# Fitting a nanobody to human GIMAP8

The surface this nanobody covered was mostly helical, a stretch of charged and hydrophobic side chains bordered by strands and loops. It belonged to the target, the AIG1-type G domain of human GTPase IMAP family member 8 (GIMAP8). Every structure and binding outcome here was predicted by computer, not measured.

Target sequence: MSELRLLLLGKCRSGKSATGNAILGKHVFKSKFSDQTVIKMCQRESWVLRERKVVVIDTPDLFSSIACAEDKQRNIQHCLELSAPSLHALLLVIAIGHFTREDEETAKGIQQVFGAEARRHIIIVFTRKDDLGDDLLQDFIEKNKPLKQLVQDYEGRYCIFNNKTNSKDEQITQVLELLRKVESLVNTNGGPYHVNFKTEGSR

Starting nanobody: QLQLVESGGGLVQAGGSMRLSCAASGSIDLYAVGWHRQAPGKQRELVAAILETFTYVDDSVKGRFTISRDNTKNTVYLQMNSLKVEDTAVYYCARFDPGSVSGKTYWGQGTQVTVSS

Co-folded model of the target and the binder:
Amino acid sequence: MSELRLLLLGKCRSGKSATGNAILGKHVFKSKFSDQTVIKMCQRESWVLRERKVVVIDTPDLFSSIACAEDKQRNIQHCLELSAPSLHALLLVIAIGHFTREDEETAKGIQQVFGAEARRHIIIVFTRKDDLGDDLLQDFIEKNKPLKQLVQDYEGRYCIFNNKTNSKDEQITQVLELLRKVESLVNTNGGPYHVNFKTEGSR
Amino acid sequence: QLQLVESGGGLVQAGGSMRLSCAASGSIDLYAVGWHRQAPGKQRELVAAILETFTYVDDSVKGRFTISRDNTKNTVYLQMNSLKVEDTAVYYCARFDPGSVSGKTYWGQGTQVTVSS
Repeated sequence: MSELRLLLLGKCRSGKSATGNAILGKHVFKSKFSDQTVIKMCQRESWVLRERKVVVIDTPDLFSSIACAEDKQRNIQHCLELSAPSLHALLLVIAIGHFTREDEETAKGIQQVFGAEARRHIIIVFTRKDDLGDDLLQDFIEKNKPLKQLVQDYEGRYCIFNNKTNSKDEQITQVLELLRKVESLVNTNGGPYHVNFKTEGSR
Repeated sequence: QLQLVESGGGLVQAGGSMRLSCAASGSIDLYAVGWHRQAPGKQRELVAAILETFTYVDDSVKGRFTISRDNTKNTVYLQMNSLKVEDTAVYYCARFDPGSVSGKTYWGQGTQVTVSS
């Protein structure tokens, strides 16, 4: 049985935990920025007709300017530990209409922690689809030069979520689209991203 | 414009089987396609959906219904087994464009399925 291992990354209030819950089809993650000393990981088996297991790793804001350096290092180490041995995709969660310097700093931090090779395993997940109104997401990206550059850095790999939707259709189809993109990315890359993580005494 | 045409509906005895087809006038291989049903006096509900190899089947029909696709014919199928009277409904096919494209939904005209006791 193959599984898809997905790491959620993004600034505080980007919608990471809600995205994880949408992917798993169950309310298991809580977003708690005020609890900066605790990293929360939840593994959830999500049933698809093909019996494909989906594992989601949720994180606090690993690159917060508010958290002290010691807390950030501990959370990064725990993230690497939970992500090992590999990730089928890294999901950079960005809220539409709230793209800021913090999102740019998060993207830089991902490269510093996971290395430049991780870039080809990143898919952007835009949240708050309802903030688009009738506009197309592509037009929104084109109007924001730093966001356009970020999308280009990941070779146009993105999808969009409405985490507040009550539509069963939208709940299901947005997850199917993400899983399709993850599988396509793994195939293009010839495999998952391998996490370099060493425990004491291992090698 | 994209047209979706459902076929294969009709009258069937409880416990029987039926296969519905949804033929599209254009490509569906990169789009989610769903089967919905609407029983008399009820709201339309998603029964199953497929995108490439990933599928969803609603709990109410899990184990009885299977969704599949044939990209060479631009067609999605709903195999319905062990049919029950409560499966009686008009069945609709829909293609869902992702928000990164258009975000629009394209509906077929529907096909009647009637399950008699």

Each round made replacements in the template, the best design so far. Numbering is sequential along each chain and follows no antibody scheme.

## Round 1

Threonine 53 went to glutamine, phenylalanine 54 to tyrosine and serine 102 to tyrosine. In the binder's CDR2 loop, Thr53 had hydrogen-bonded to target Glu183, while Phe54 lay against target Leu4, Leu179, Arg180 and Glu183. Ser102 had no lasting partner.

Built from the template, this variant was predicted to be by far the weaker binder. It found no reliable placement. A hydroxyl may have suited Phe54's partly hydrophobic niche poorly, though the effects could not be separated.

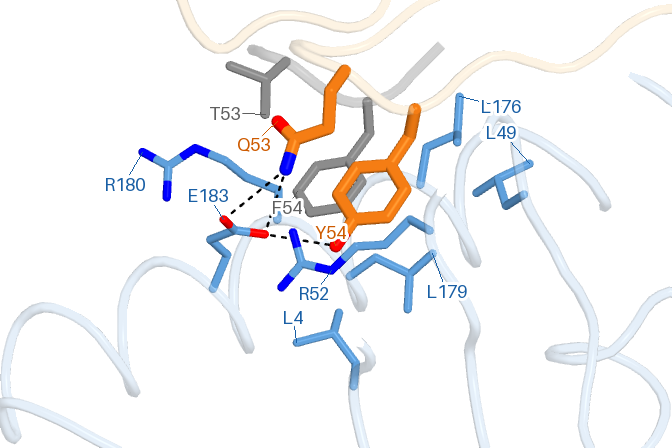
Phenylalanine 54 to tyrosine and threonine 53 to glutamine, with old side chains gray, new ones orange and target residues, including Leu179 and Glu183, blue. Dashes in these pictures mark polar contacts in a single prediction; the discussion ignores those that don't recur across predictions.

## Round 2

Alanine 32, a CDR1 residue touching target Thr173, went to valine.

When evaluated, the replacement helped predicted binding slightly, and the variant became the template. Val32 kept that contact and reached target Leu176, suggesting that its extra methyl groups filled a little hydrophobic space.

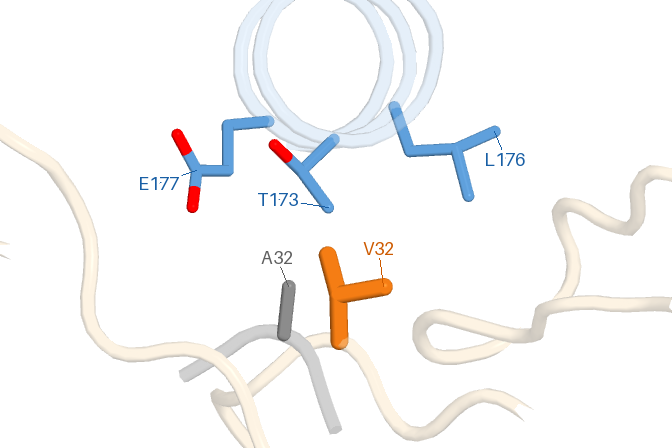
Alanine 32 to valine, with target Thr173, Leu176 and Glu177.

## Round 3

Leucine 51 went to isoleucine and, in CDR3, aspartate 97 to glutamate and proline 98 to leucine. Leu51 had rested on target Leu176, Glu177 and Arg180. Pro98 also met Glu177, which Asp97 only grazed.

The predicted outcome was essentially no change, so the template stayed. Ile51 kept the same partners, as befits a similar hydrophobic side chain. Leu98 moved to target Glu170 and Thr173, and Glu97 held no contact.

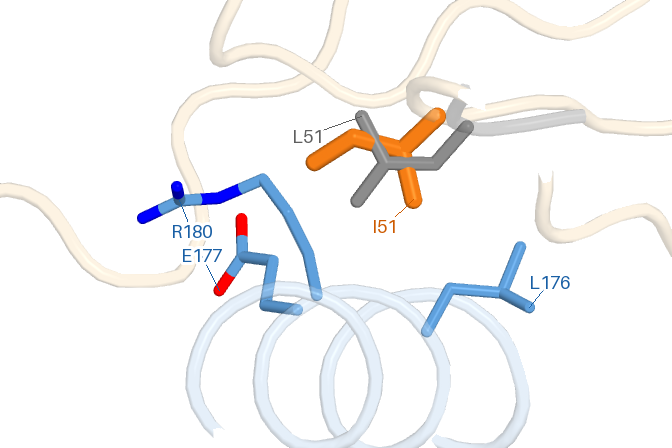
Leucine 51 to isoleucine, with target Leu176, Glu177 and Arg180.

## Round 4

Leucine 30 went to asparagine, glutamate 52 to arginine and proline 98 to leucine. Leu30 had lacked a stable contact, Glu52 lay on target Arg180 near Glu183, and Pro98 touched target Glu177.

When it came to this trio, modelled binding stayed about where it was, as did the template. Binder Arg52 still met target Arg180, while Leu98 reached target Glu170 and Thr173. Removing a negative charge beside target Glu183 brought no evident net benefit.

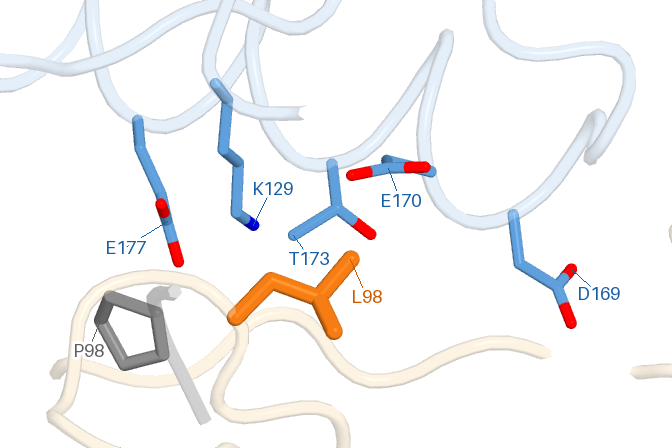
Proline 98 to leucine, with target Glu170, Thr173 and Glu177.

## Round 5

Leucine 51 went to tyrosine, phenylalanine 54 to arginine, threonine 55 to glutamate and tyrosine 56 to isoleucine. The first two had covered the patch around target Leu176 and Leu179. Thr55 touched target Arg50, and Tyr56 target Lys168 and Ile172.

In the prediction, the variant seemed to bind far less strongly than the template and was dropped. No dependable complex emerged, perhaps because a charge and a bulkier ring disrupted the hydrophobic packing.

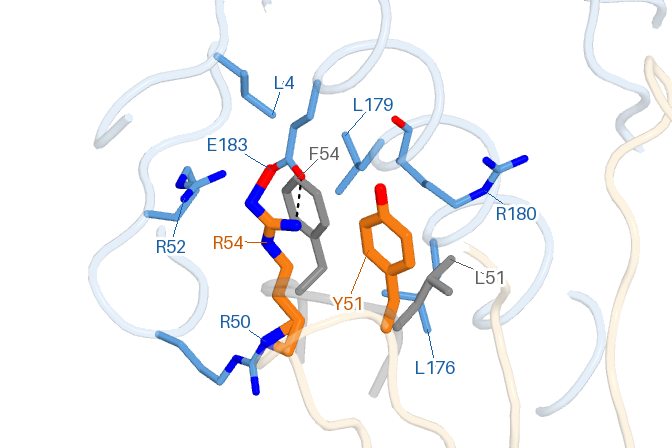
Phenylalanine 54 to arginine and leucine 51 to tyrosine, with target Leu4, Leu176 and Leu179.

## Round 6

Proline 98, which sat against target Glu177, went to leucine on its own.

For computed binding, this was roughly neutral, and the template stood. Leu98 added target Thr173 and Gln174, while binder Thr53 lost its hydrogen bond to target Glu183. Gains and losses may have cancelled.

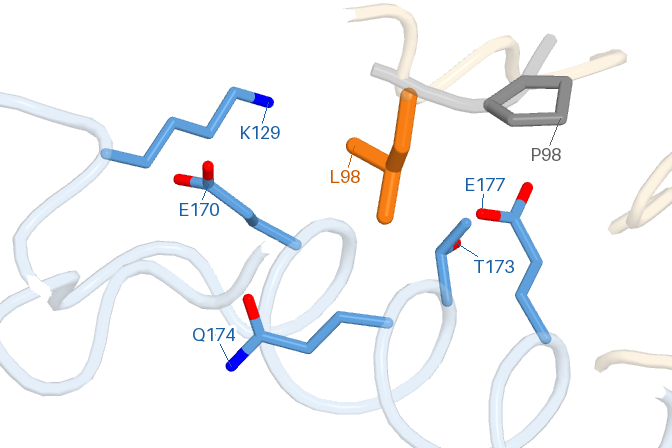
Proline 98 to leucine, with target Thr173, Gln174 and Glu177.

## Round 7

Threonine 53, the hydrogen-bond partner of target Glu183, went to aspartate.

The resulting variant was predicted to be neither clearly stronger nor weaker, and was not kept. Asp53 traded the bond for a meeting of like charges, so that bond probably contributed little.

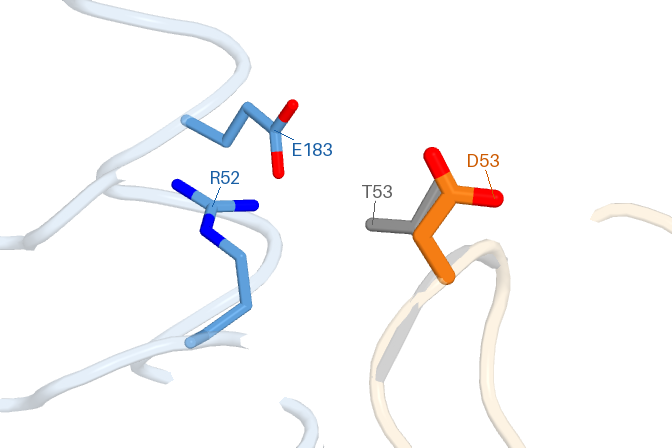
Threonine 53 to aspartate, with target Arg52 and Glu183.

## Round 8

Leucine 51, phenylalanine 54 and phenylalanine 96 each went to glutamine, and tyrosine 56 to phenylalanine. Their target partners had included, respectively, Leu176, Leu179, Thr173 and Ile172.

On evaluation, the set badly hurt predicted binding and was discarded. The nanobody had no convincing position, plausibly because polar amides could not substitute for hydrophobic side chains.

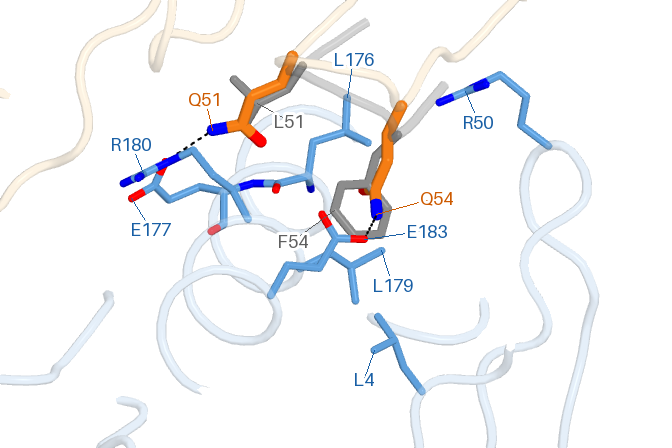
Phenylalanine 54 and leucine 51 to glutamine, with target Leu4, Leu176 and Leu179.

## Round 9

Valine 57 went to tyrosine, phenylalanine 96 to leucine and serine 100 to arginine. Val57 had no regular partner, Phe96 leaned on target Asp169 and Thr173, and Ser100 brushed target Ile160.

The computed outcome was a slight improvement, giving a new template. Arg100 formed a salt bridge with target Glu177, Leu96 retained target Asp169, and Tyr57 remained unengaged. The charge pairing may have helped, but was never tested alone.

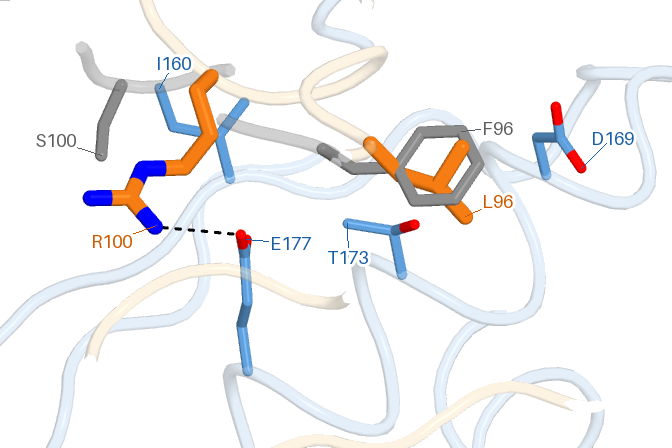
Phenylalanine 96 to leucine and serine 100 to arginine, with target Asp169 and Glu177.

## Round 10

Leucine 51 went to threonine, threonine 53 to aspartate and glycine 99 to threonine. Leu51 had spanned target Leu176, Glu177 and Arg180, Thr53 bonded to target Glu183, and Gly99 skimmed target Lys129.

With these replacements, predicted binding got much worse, and the template stayed. The nanobody shifted, and Thr51 kept only target Arg180. Since Asp53 alone had been tolerated, lost packing at position 51 was a likely cause, although Thr99 could have contributed.

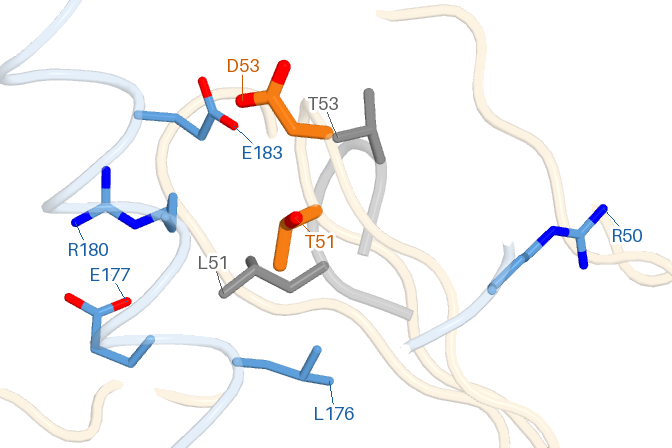
Leucine 51 to threonine and threonine 53 to aspartate, with target Leu176, Arg180 and Glu183.

## Round 11

Leucine 51 went to isoleucine, glutamate 52 to arginine, glycine 99 to valine and threonine 105 to alanine. The first two had shared target Arg180, Gly99 just reached target Lys129, and Thr105 had no persistent contact.

This variant seemed, as modelled, to bind about as strongly as the template, which was retained. Val99 made a backbone hydrogen bond to target Lys129 and touched Ile160, Thr173 and Gln174. Binder Arg52 sat near the similarly charged target Arg180, possibly offsetting those gains.

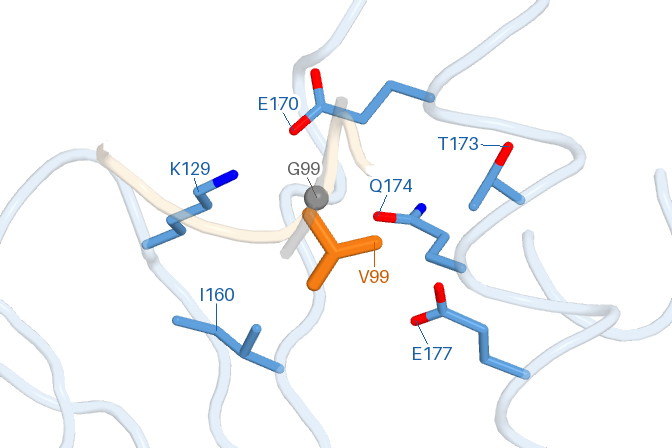
Glycine 99 to valine, with target Lys129, Ile160 and Gln174.

## Round 12

Valine 33 went to isoleucine, glutamate 52 to arginine, proline 98 to leucine and glycine 103 to valine. Glu52 had touched target Arg180, and Pro98 target Asp169, Glu170 and Thr173. The others had no firm contacts.

For predicted binding, the combination was slightly beneficial and became the template. Binder Arg52 hydrogen-bonded to target Ser184, Leu98 met target Thr173 and Gln174, and Val103 covered target Asp169 and Glu170. Binder Gly99 gained a backbone bond to target Lys129. Broader CDR3 contact may explain the gain.

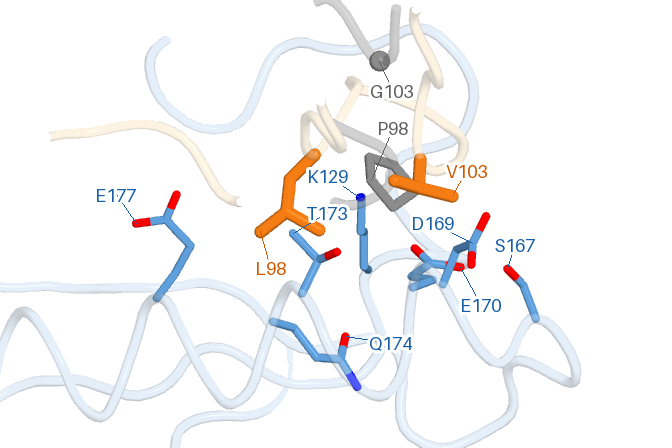
Proline 98 to leucine and glycine 103 to valine, with target Asp169, Glu170 and Thr173.

## Round 13

Glycine 99, its backbone now bonded to target Lys129, went to valine.

Made from the new template, this variant was the weaker predicted binder and was set aside. Val99 held no stable contact, and binder Arg52 lost its bond to target Ser184. Valine had been tolerated in round 11, so its cost probably depended on the surrounding loop.

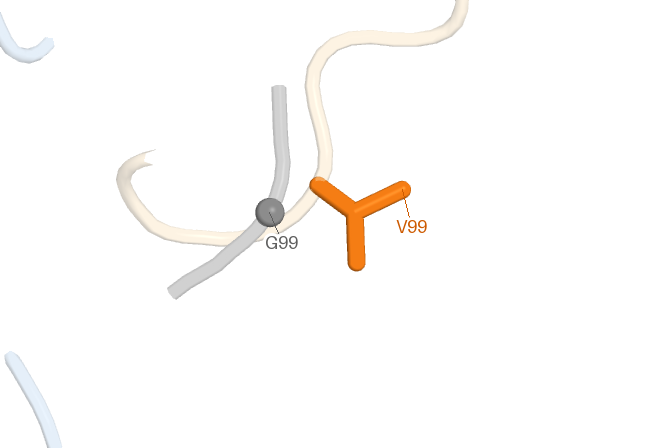
Glycine 99 to valine, with no target residue near enough to draw.

## Round 14

Leucine 30 went to asparagine, leucine 51 to isoleucine and serine 102 to glycine. Both leucines had touched target Arg180, while Ser102 grazed target Lys129 and Glu170.

Once evaluated, the set helped modelled binding slightly and was carried forward. Ile51 held target Leu176 and Arg180, while Asn30 and Gly102 made only glancing contacts. Binder Arg52 gained a salt bridge with target Glu183, perhaps outweighing packing lost by binder Leu96.

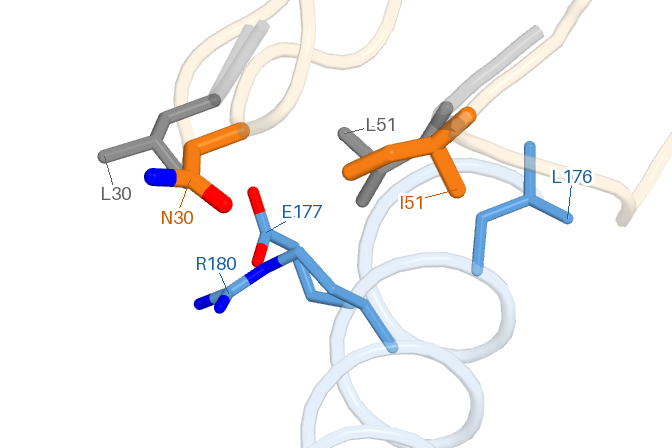
Leucine 51 to isoleucine and leucine 30 to asparagine, with target Leu176, Glu177 and Arg180.

## Round 15

Isoleucine 51 went to tryptophan, phenylalanine 54 to tyrosine, leucine 96 to glutamine and glycine 99 to leucine. The first two had covered the target's leucine patch, Leu96 brushed target Asp169 and Thr173, and Gly99 bonded to target Lys129.

The predicted outcome was a steep decline, and the template stood. No trustworthy arrangement remained, so crowding by the larger side chains was only a possible explanation.

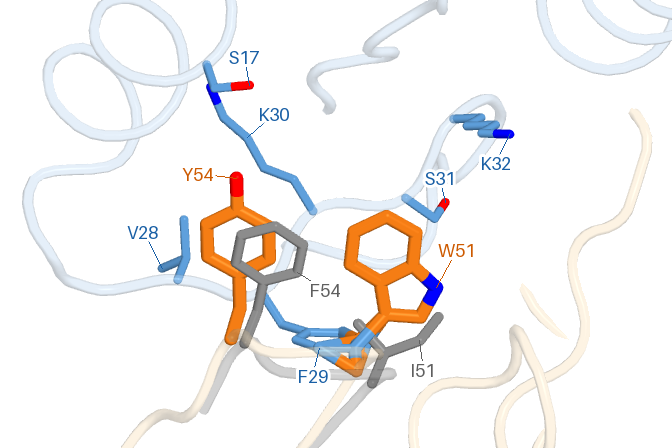
Phenylalanine 54 to tyrosine and isoleucine 51 to tryptophan, with the old binder laid onto the new pose and target Val28, Phe29 and Lys30 among the residues drawn.

## What this target wants

The best design came from round 14. It combined the small gains of rounds 2, 9, 12 and 14, and was predicted to bind far better than the start.

Final nanobody: QLQLVESGGGLVQAGGSMRLSCAASGSIDNYVIGWHRQAPGKQRELVAAIIRTFTYYDDSVKGRFTISRDNTKNTVYLQMNSLKVEDTAVYYCARLDLGRVGVKTYWGQGTQVTVSS

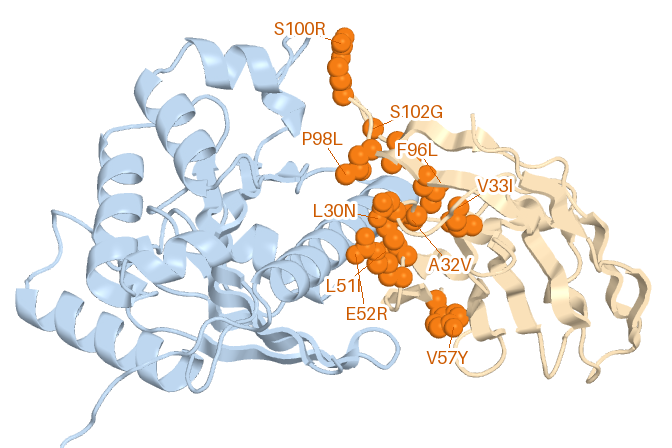
The final complex, with the target pale blue, the binder pale orange and side chains that differ from the start as orange spheres.

The predictions favored a hydrophobic center on the binder: Val32 and leucine or isoleucine at 51 over target Leu176, and Phe54 against target Leu4 and Leu179. Alongside, binder Leu46 and Tyr56 covered target Ile172, and binder His36 hydrogen-bonded to target Asp169.

Around that center, they favored a combination of binder Arg52 near target Glu183 and Ser184, nonpolar Leu98 and Val103 along the helix, and Gly99 offering its backbone to target Lys129. Binder Arg100 also stayed, though it ended against target Leu136 without its earlier salt bridge.

They argued against enlarging Gly99 in the finished loop, putting polar or aromatic residues at binder position 51, or replacing Phe54. Every large predicted loss involved at least one of those last two moves, though always alongside other replacements.